Editing a Helical Minibinder Against an Archaeal WLM Domain Protein

The surface that the binder covered was a broad, mostly helical face of a WLM domain-containing protein from a Candidatus Bathyarchaeota archaeon. It was rich in lysine and arginine, with aromatic and small side chains between them and short loops alongside. The binder had 63 residues and three helices.

Target sequence: MFSDKIRISSHSKKLLENSKRHKGFYEKYSSVVSKILKKPSFQNFMKWMLRKESIDADSVEKIHVMVLPFRKENGKSLAGKYVKNEICIYPKRLGFCRKLMEKHGKKKAYAYLKNRARATLIHEFLHVKYSSDEEKVRQLTKEYFEIFSKNQNHQSENGRGLLKFR

Starting binder sequence: MSELEKYFEIKWKLIESSFDKKQALSEEEEDELIEELSKVKVSPKDKAFIKLYLGDNDSDFDN

Modelled complex:
């Protein structure tokens, strides 16, 4: 993140009361995701992307990213939300993660969780510039995620290495 | 269309479906995609590439 203000906040336990046996899972999920989003390689990529998009540094500095240990209420949950100066990152449902682990193994389930978290953060920050243009944000999210992934495959050595293919 | 491209497309759809309500998948649709992903035949070379492409360190979870 552009600041060390990624916070895991303790929101109402009432959101998790009906899933007591799942509380430990979501707390661990959010802890893992927080570590993933804080990794220097991804933080440097995010700085590069925001600069490339000319997203105002003062606007970014005011944004707090909250990695939450609970799902959003009422039906199909979203992976993230950007409202005012907050970006919220929500976990994937336990049932999905369990099925993915059963079919593809623990390592691939972890890779999905990691990739989802990173793509979600890219997506929410692009809304800072593109507001309600969901189609534009979706397309750019895929493009930026692919750039990040390719740079890791070619083992970028430093922050400047993120662009060395250019 | 290669099997590697199928693998990435299914994987991306499972990620992108959570971005907003217009793209949302039902639990049944997600389960179907997990099953479809298991049917994609990926060569040993492509498995190594998928690991590098999708993760910066697979051992992070194990540690």
């Amino acid at each position: 993140m552009f600041s060390d203000k990624i916070r895991i906040s303790s929101h109402s336990k009432k959101l998790l009361e009906n899933s007591k046996r799942h509380k430990g899972f979501y707390e661990k999920y959010s802890s893992v995701v927080s570590k993933i989003l804080k990794k220097p390689s991804f933080q440097n990529f995010m700085k590069w992307m925001l600069r490339k998009e000319s997203i105002d540094a003062d606007s970014v500095e005011k944004i707090h990213v909250m990695v939450l240990p609970f799902r959003k209420e009422n039906g199909k949950s979203l992976a993230g939300k950007y409202v005012k100066n907050e970006i919220c990152i929500y976990p994937k449902r336990l049932g999905f993660c369990r099925k993915l682990m059963e079919k593809h193994g623990k390592k691939k389930a972890y890779a999905y969780l990691k990739n989802r978290a990173r793509a979600t953060l890219i997506h929410e920050f692009l809304h800072v510039k593109y507001s309600s243009d969901e189609e534009k944000v979706r397309q750019l999210t895929k493009e930026y995620f692919e750039i990040f992934s390719k740079n890791q495959n070619h083992q970028s050595e430093n922050g400047r290495g993120l662009l060395k293919f250019r | 269309m290669s099997e590697l491209e199928k693998y990435f497309e299914i994987k991306w759809k499972l990620i992108e479906s959570s971005f907003d309500k217009k793209q949302a998948l039902s639990e049944e649709e997600e389960d179907e995609l997990i099953e479809e992903l298991s049917k994609v035949k990926v060569s040993p070379k492509d498995k190594a590439f998928i690991k590098l492409y999708l993760g910066d360190n697979d051992s992070d979870f194990d540690n």

All structures and changes in binding described here were computed, and none was measured. Each mutant was made from, and compared with, the template, meaning the best design up to that point.

1. Basically, changing binder Glu16 to Pro pushed predicted binding sharply downward. In the template, this first-helix glutamate lay against target Arg138 and formed a salt bridge with it. The mutant could not be placed on the target with confidence. Proline has no charge and cannot donate a backbone hydrogen bond, so the edit may have both removed the ion pair and distorted the helix.

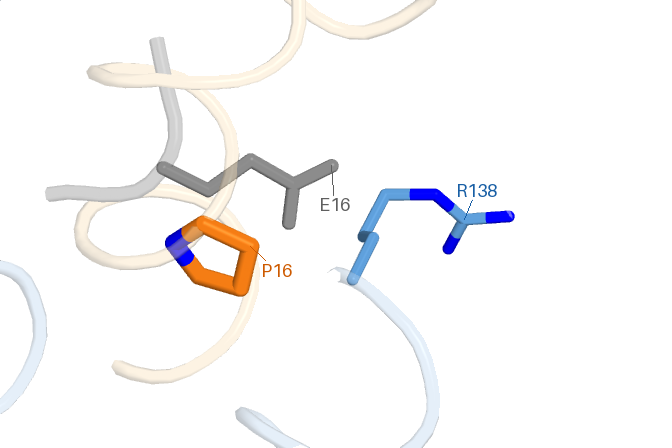
Binder Glu16 to Pro beside target Arg138, with the old side chain gray, the new one orange and target residues blue, as in all the close-ups. Dashes in these pictures mark polar contacts in a single prediction; the text counts only contacts that most of the models share.

2. Introducing Glu16 to Lys, Lys21 to Leu and Tyr53 to Ile into the binder greatly lowered its predicted affinity, leaving no reliable model of the complex. Loop residue Lys21 had only grazed target Leu78, while Tyr53, in the third helix, had rested on target Lys150 and made a backbone hydrogen bond with Asn153. Lysine at 16 would set a positive charge against Arg138, a plausible cause, although the edits could not be separated.

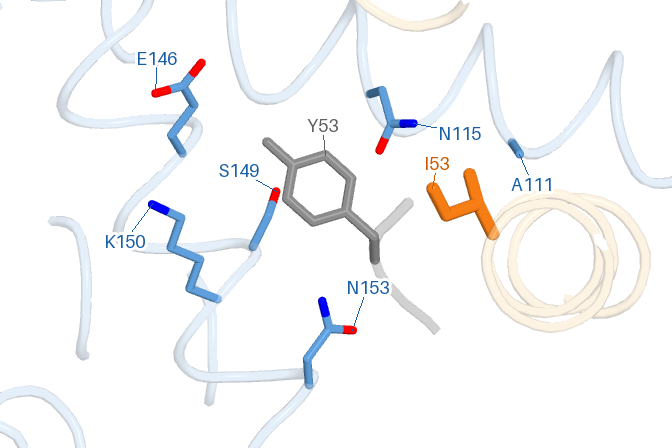
Tyr53 to Ile, overlaid on the template's pose, near target Glu146, Ser149, Lys150 and Asn153.

3. The binder bearing Phe19 to Pro, Leu37 to Tyr and Asp56 to Tyr was predicted to stick far worse than the template, and its position was uncertain. Phe19, in the first helix, had nestled among target Ala119, Thr120, His123 and Thr141. Leu37, in the second, had leaned on target His104, and loop residue Asp56 had no lasting partner. Losing the ring, straining a helix or crowding the histidine could each have contributed.

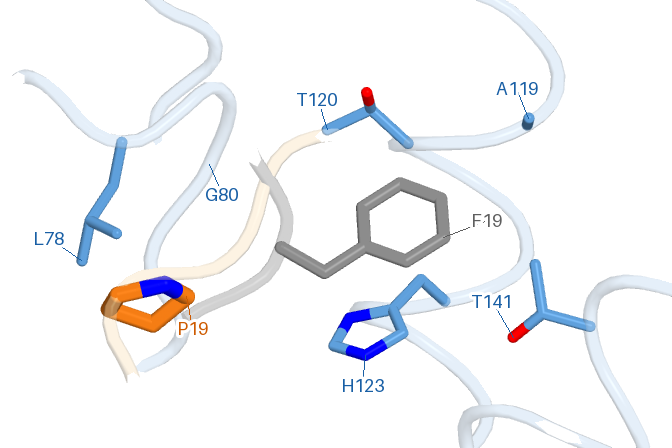
Phe19 to Pro, overlaid on the template's pose, among target Ala119, Thr120, His123 and Thr141.

4. If Tyr7 to Glu, Phe19 to Val and Asp56 to Trp were tested together, the prediction put them far behind the template. No dependable binding arrangement emerged. Tyr7, in the first helix, had merely brushed target Lys108, so Phe19 was the only well-engaged residue changed. Valine was probably too short to fill its place, though the other edits may have shared the blame.

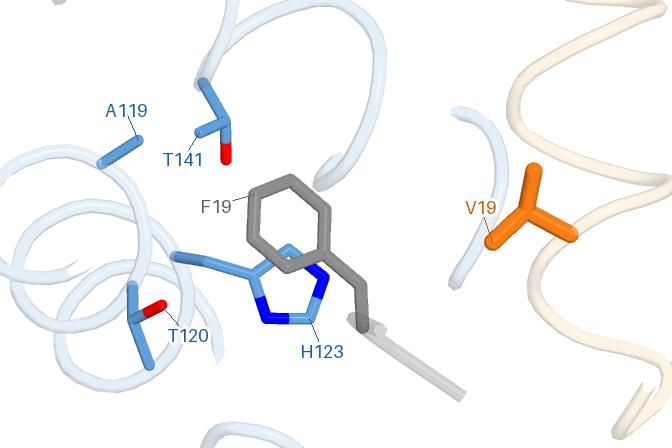
Phe19 to Val, overlaid on the template's pose, with target Ala119, Thr120, His123 and Thr141.

5. Basically, Glu30 to Gln, Glu35 to Gln and Leu37 to Lys together drove computed binding steeply downward, with no convincing complex. On the second helix, Glu30 had paired with target Lys92 and Arg93 and touched Phe96, while Glu35 had paired with Lys103. Glutamine keeps the shape of glutamate without its charge. With a lysine added as well, the helix presumably became a poorer match for this positive surface.

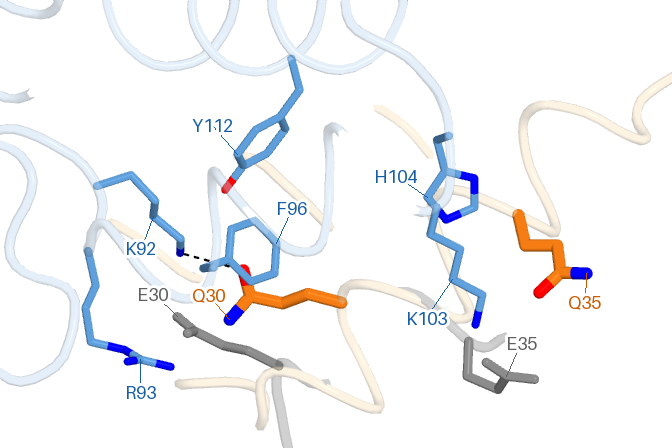
Glu30 to Gln and Glu35 to Gln, with target Lys92, Arg93, Phe96 and Lys103.

6. Introducing Phe19 to Leu on its own lowered predicted affinity by a wide margin, and the binder no longer had a well-defined position. Leucine is also hydrophobic, but it is smaller and branched where phenylalanine is flat. The pocket lined by target Ala119, Thr120, His123 and Thr141 therefore seemed to need the size or shape of the ring.

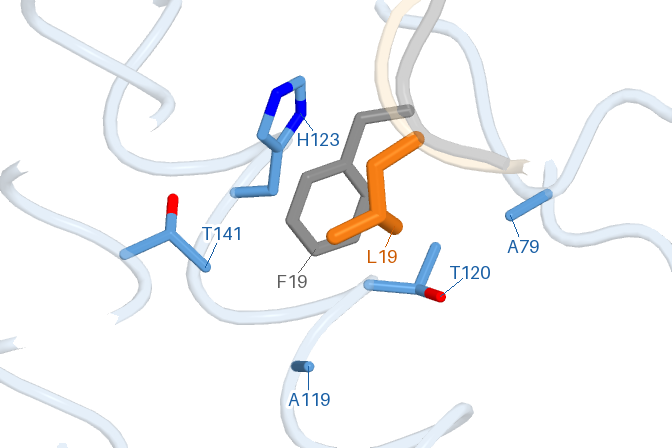
Phe19 to Leu among target Ala79, Ala119, Thr120, His123 and Thr141.

7. The binder bearing Leu25 to Phe, Asp56 to Lys and Asp60 to Ile was expected to hold the target much less well than the template, and it could not be docked reliably. All were loop positions. Leu25 had just reached target Lys76, and Asp60 had skimmed Lys39 and Tyr110. Such faint contacts did not explain the loss, although removing acids and adding a lysine may have weakened attraction to a basic surface.

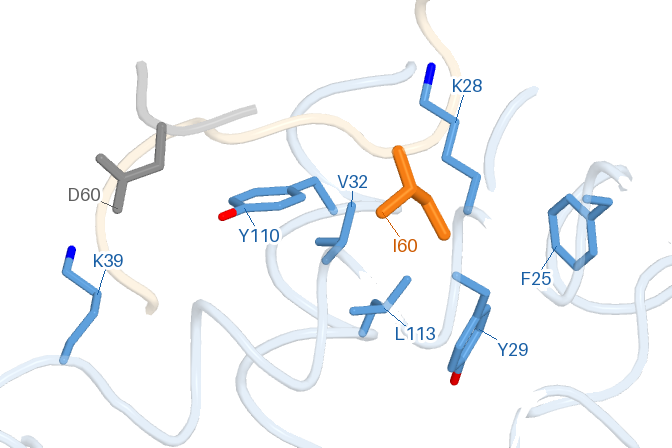
Asp60 to Ile, overlaid on the template's pose, near target Val32, Lys39, Tyr110 and Leu113.

8. If Leu37 to Ile were tested, the calculation suggested, it should come out far behind the template. Leucine had sat against target His104, whereas isoleucine hardly reached it. On the first helix, binder Ile15 also lost its packing with target Arg116, and binder Ser18 its packing with Ala79. Isoleucine branches closer to the backbone, and that small difference in shape apparently disturbed the fit well beyond the edited site.

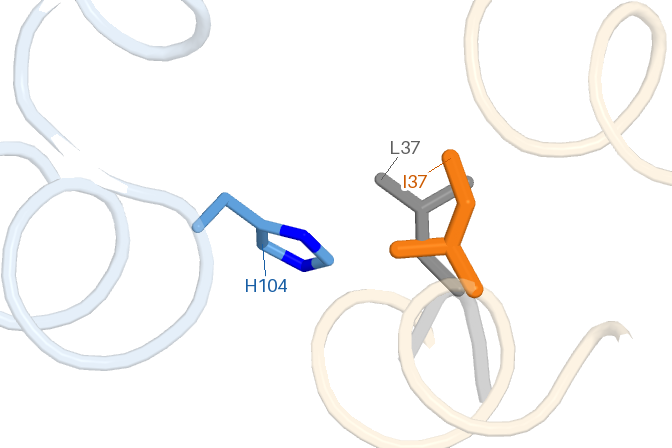
Leu37 to Ile beside target His104.

9. Basically, Trp12 to Tyr sent modelled binding a long way down. The tryptophan had spread from the first helix across target Ala119, Thr141, Lys142 and Phe145, whereas the mutant gave no trustworthy complex. Tyrosine remained aromatic, but its single ring and polar hydroxyl probably could not cover the patch as the broad indole had.

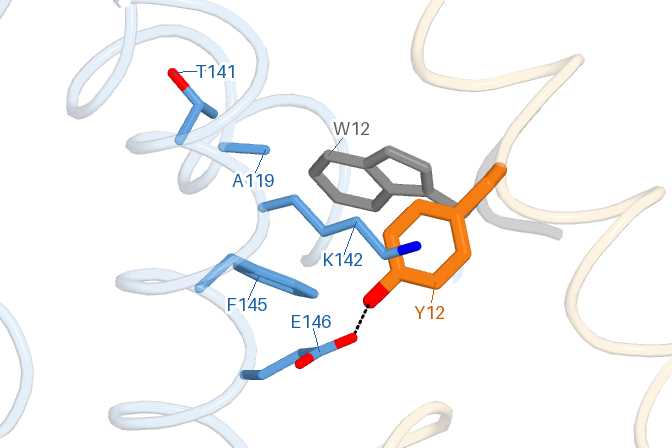
Trp12 to Tyr with target Ala119, Thr141, Lys142, Phe145 and Glu146.

10. Introducing Gln23 to Asp kept predicted affinity about where it was. This loop glutamine had lain against target Arg138, and aspartate retained the contact and added a salt bridge. Elsewhere, binder Tyr53 lost its backbone hydrogen bond with target Asn153. The new ion pair may have added little because binder Glu16 already engaged the same arginine. The edit was not carried forward.

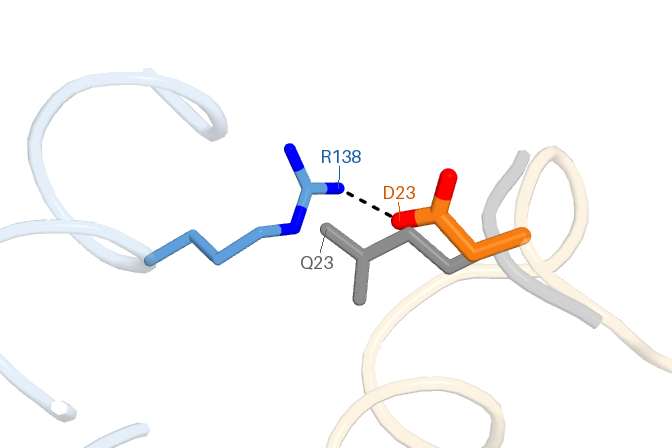
Gln23 to Asp beside target Arg138.

11. The binder bearing Phe19 to Ile was predicted to stick much more weakly than the template. Isoleucine still met target Ala119, Thr120 and His123 but missed Thr141, and binder Ser18 stopped packing against target Ala79. Binder Asp20 gained a salt bridge with target Arg138, while binder Lys51 came close to the like charge of target Lys107. As with leucine, a smaller aliphatic group seemed unable to stand in for the ring.

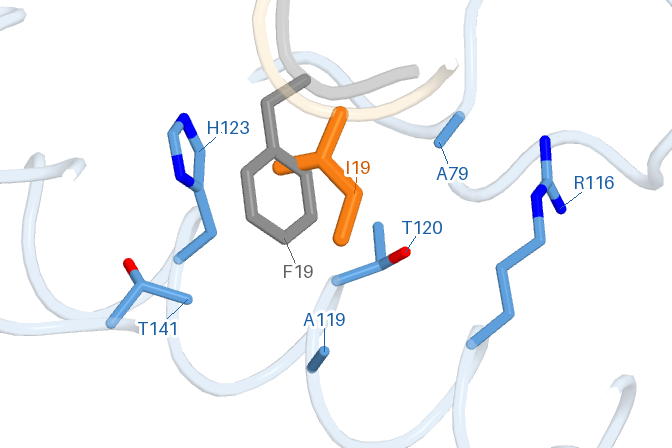
Phe19 to Ile with target Ala79, Arg116, Ala119, Thr120, His123 and Thr141.

12. If Phe49 to Leu, Asp56 to Phe and Phe61 to Tyr were tested together, they were expected to come out roughly level with the template. Positions 49, in the third helix, and 56 had no persistent target contact before or after. Loop residue 61 moved from target Tyr110 to Ile36 and Lys114. Binder Ile34 gained contact with target Lys99, while Tyr53 lost its backbone bond to Asn153. These exchanges may have cancelled out, and the template was retained.

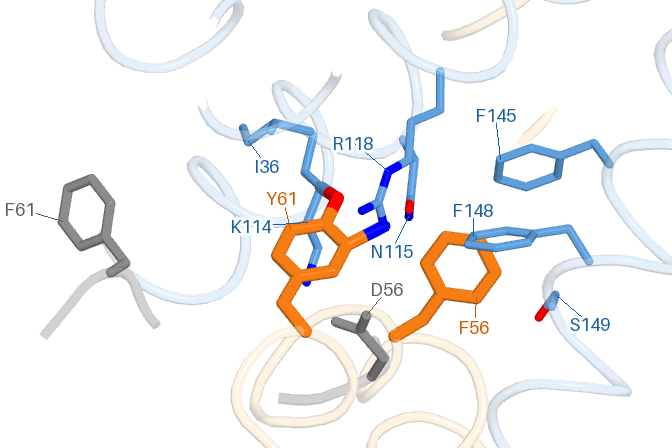
Phe61 to Tyr and Asp56 to Phe, with the template overlaid on the mutant's pose, near target Ile36, Lys114, Arg118 and Phe145.

13. Basically, Asp31 to Glu pushed predicted binding far downward and left the binder's placement unresolved. From the second helix, the aspartate had formed salt bridges with target Arg93 and Lys99 and had packed against the lysine. Because the edit preserved the charge, the extra methylene group was the likely problem, perhaps carrying the carboxylate past its partners.

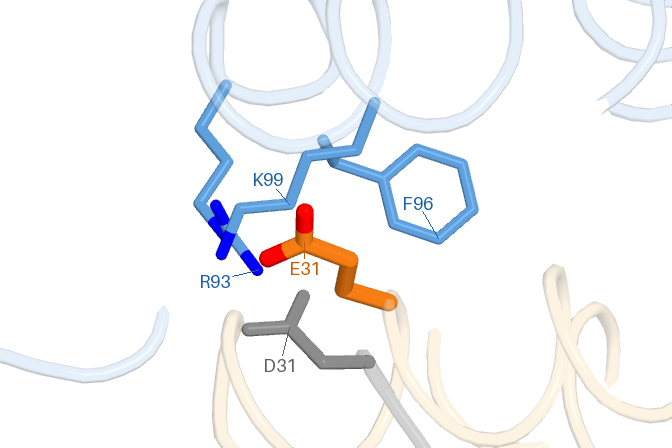
Asp31 to Glu, overlaid on the template's pose, with target Arg93, Phe96 and Lys99.

14. Introducing Tyr7 to Gln, Leu37 to Lys and Asp56 to Glu lowered computed affinity severely, and no credible complex was found. Tyr7 and Asp56 had made little or no contact, whereas Leu37 had lain on target His104. Since even isoleucine had served poorly there, a charged lysine was a reasonable suspect, but this mutant could not single it out.

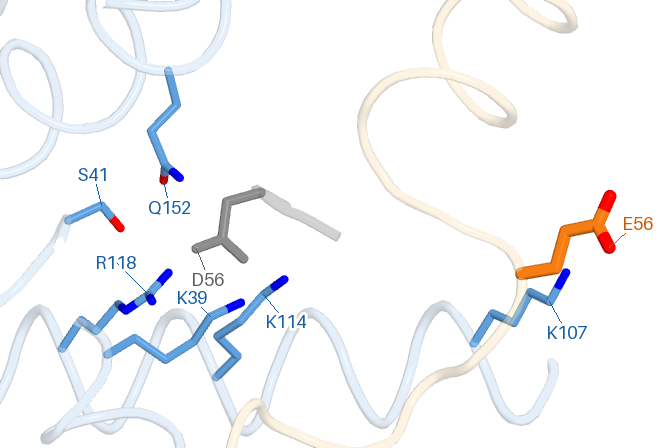
Asp56 to Glu, overlaid on the template's pose, with target Lys107, Lys114, Arg118 and Gln152.

15. The binder bearing Glu30 to Ile was predicted to stick worse than the template. Isoleucine kept the contact with target Phe96 and reached Tyr112, but the salt bridges with Lys92 and Arg93 disappeared and the binder shifted. Its Leu14 left Phe96 and traded a backbone hydrogen bond with Tyr112 for packing there. Its Ile15 replaced Trp12 against target Ala119, and its Phe8 met Ser149. The glutamate had evidently helped to hold the binder in register.

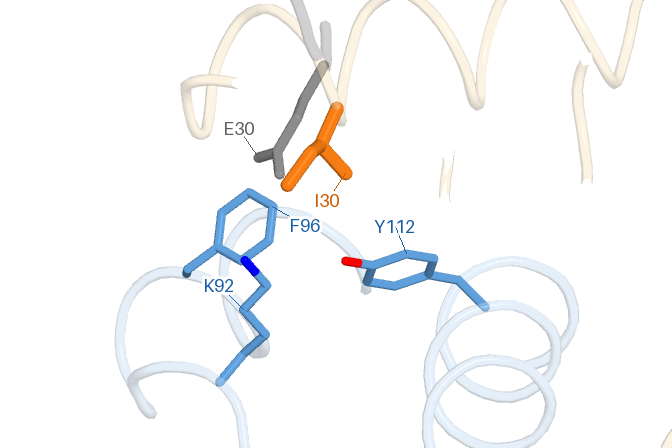
Glu30 to Ile, with the template overlaid on the mutant's pose, near target Lys92, Phe96 and Tyr112.

16. If Asp56 to Glu were tested alone, it was predicted to come out ahead of the template. Aspartate had found no stable partner, but the longer glutamate lay against target Lys108. Binder Tyr7 gained a hydrogen bond to that lysine, Ile34 met target Lys99, and Asp60 paired with target Lys114, although Tyr53 lost its backbone bond to Asn153. The added reach probably helped the loop settle, which suggested that the loss in mutant 14 arose from the other edits. This mutant became the template.

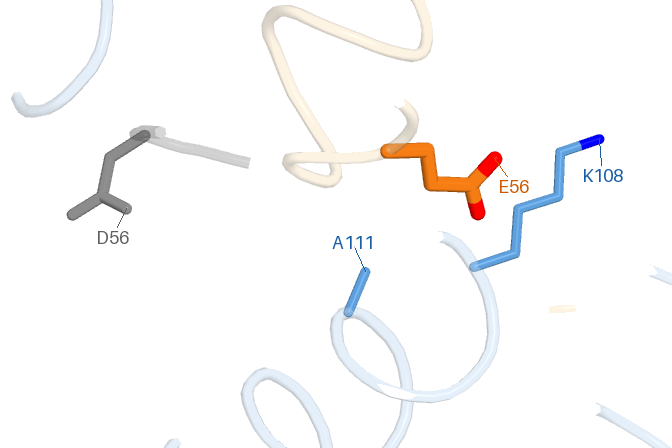
Asp56 to Glu, with the earlier template overlaid on the mutant's pose, beside target Lys108 and Ala111.

17. Basically, Lys11 to Tyr, Gln23 to Tyr and Tyr53 to Phe together pushed predicted binding upward. Lys11, in the first helix, had only grazed target Lys108, whereas tyrosine packed against Tyr112 and hydrogen-bonded to Asn115. Tyr23 kept the contact with target Arg138 and added a hydrogen bond to Glu135. Phe53 gave up a backbone hydrogen bond with target Ser149 but lay across Glu146, Ser149 and Lys150. Binder Ser18 gained a hydrogen bond to target Lys92, and Glu56 a salt bridge with Lys108, while Asp60 lost its pairing with Lys114. Broader ring packing probably helped, although no single edit could be credited. All three were kept.

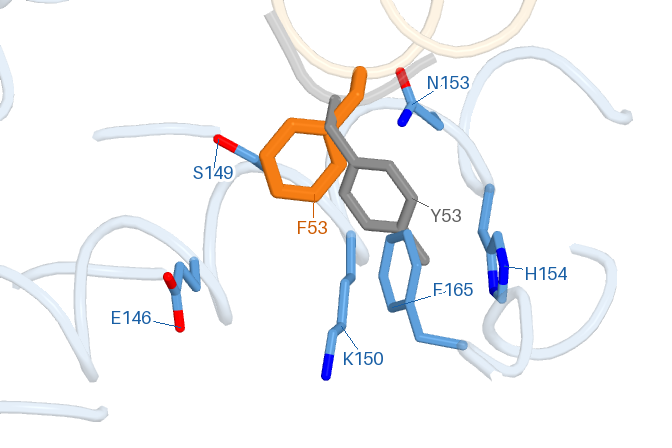
Tyr53 to Phe with target Glu146, Ser149, Lys150 and Asn153.

The best design overall was mutant 17, which carried Lys11 to Tyr, Gln23 to Tyr, Tyr53 to Phe and Asp56 to Glu. It was predicted to bind far better than the starting design, with a confidently modelled interface.

Final binder sequence: MSELEKYFEIYWKLIESSFDKKYALSEEEEDELIEELSKVKVSPKDKAFIKLFLGENDSDFDN

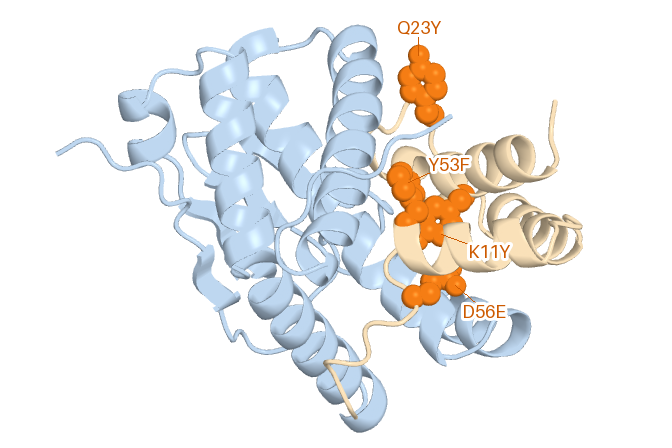
The whole final complex, with the target pale blue, the binder pale orange and the side chains that differ from the start as orange spheres.

On this target, the predictions favored a binder with closely fitted hydrophobic anchors: Trp12 over target Ala119, Thr141, Lys142 and Phe145, Phe19 in the neighboring pocket at Thr120 and His123, and Leu37 against His104. Around these they favored acids facing the target's basic residues, with Glu16 at Arg138, Glu30 at Lys92 and Arg93, Asp31 near Arg93 and Lys99, and Glu56 at Lys108. Length mattered as well as charge, since the shorter acid was preferred at 31 and the longer at 56. Tyrosines at 11 and 23 and phenylalanine at 53 were favored as a set. The changes to avoid, by these predictions, were shrinking the aromatic anchors, altering the branching at 37, putting proline in the first helix and stripping negative charge from the face that met the target.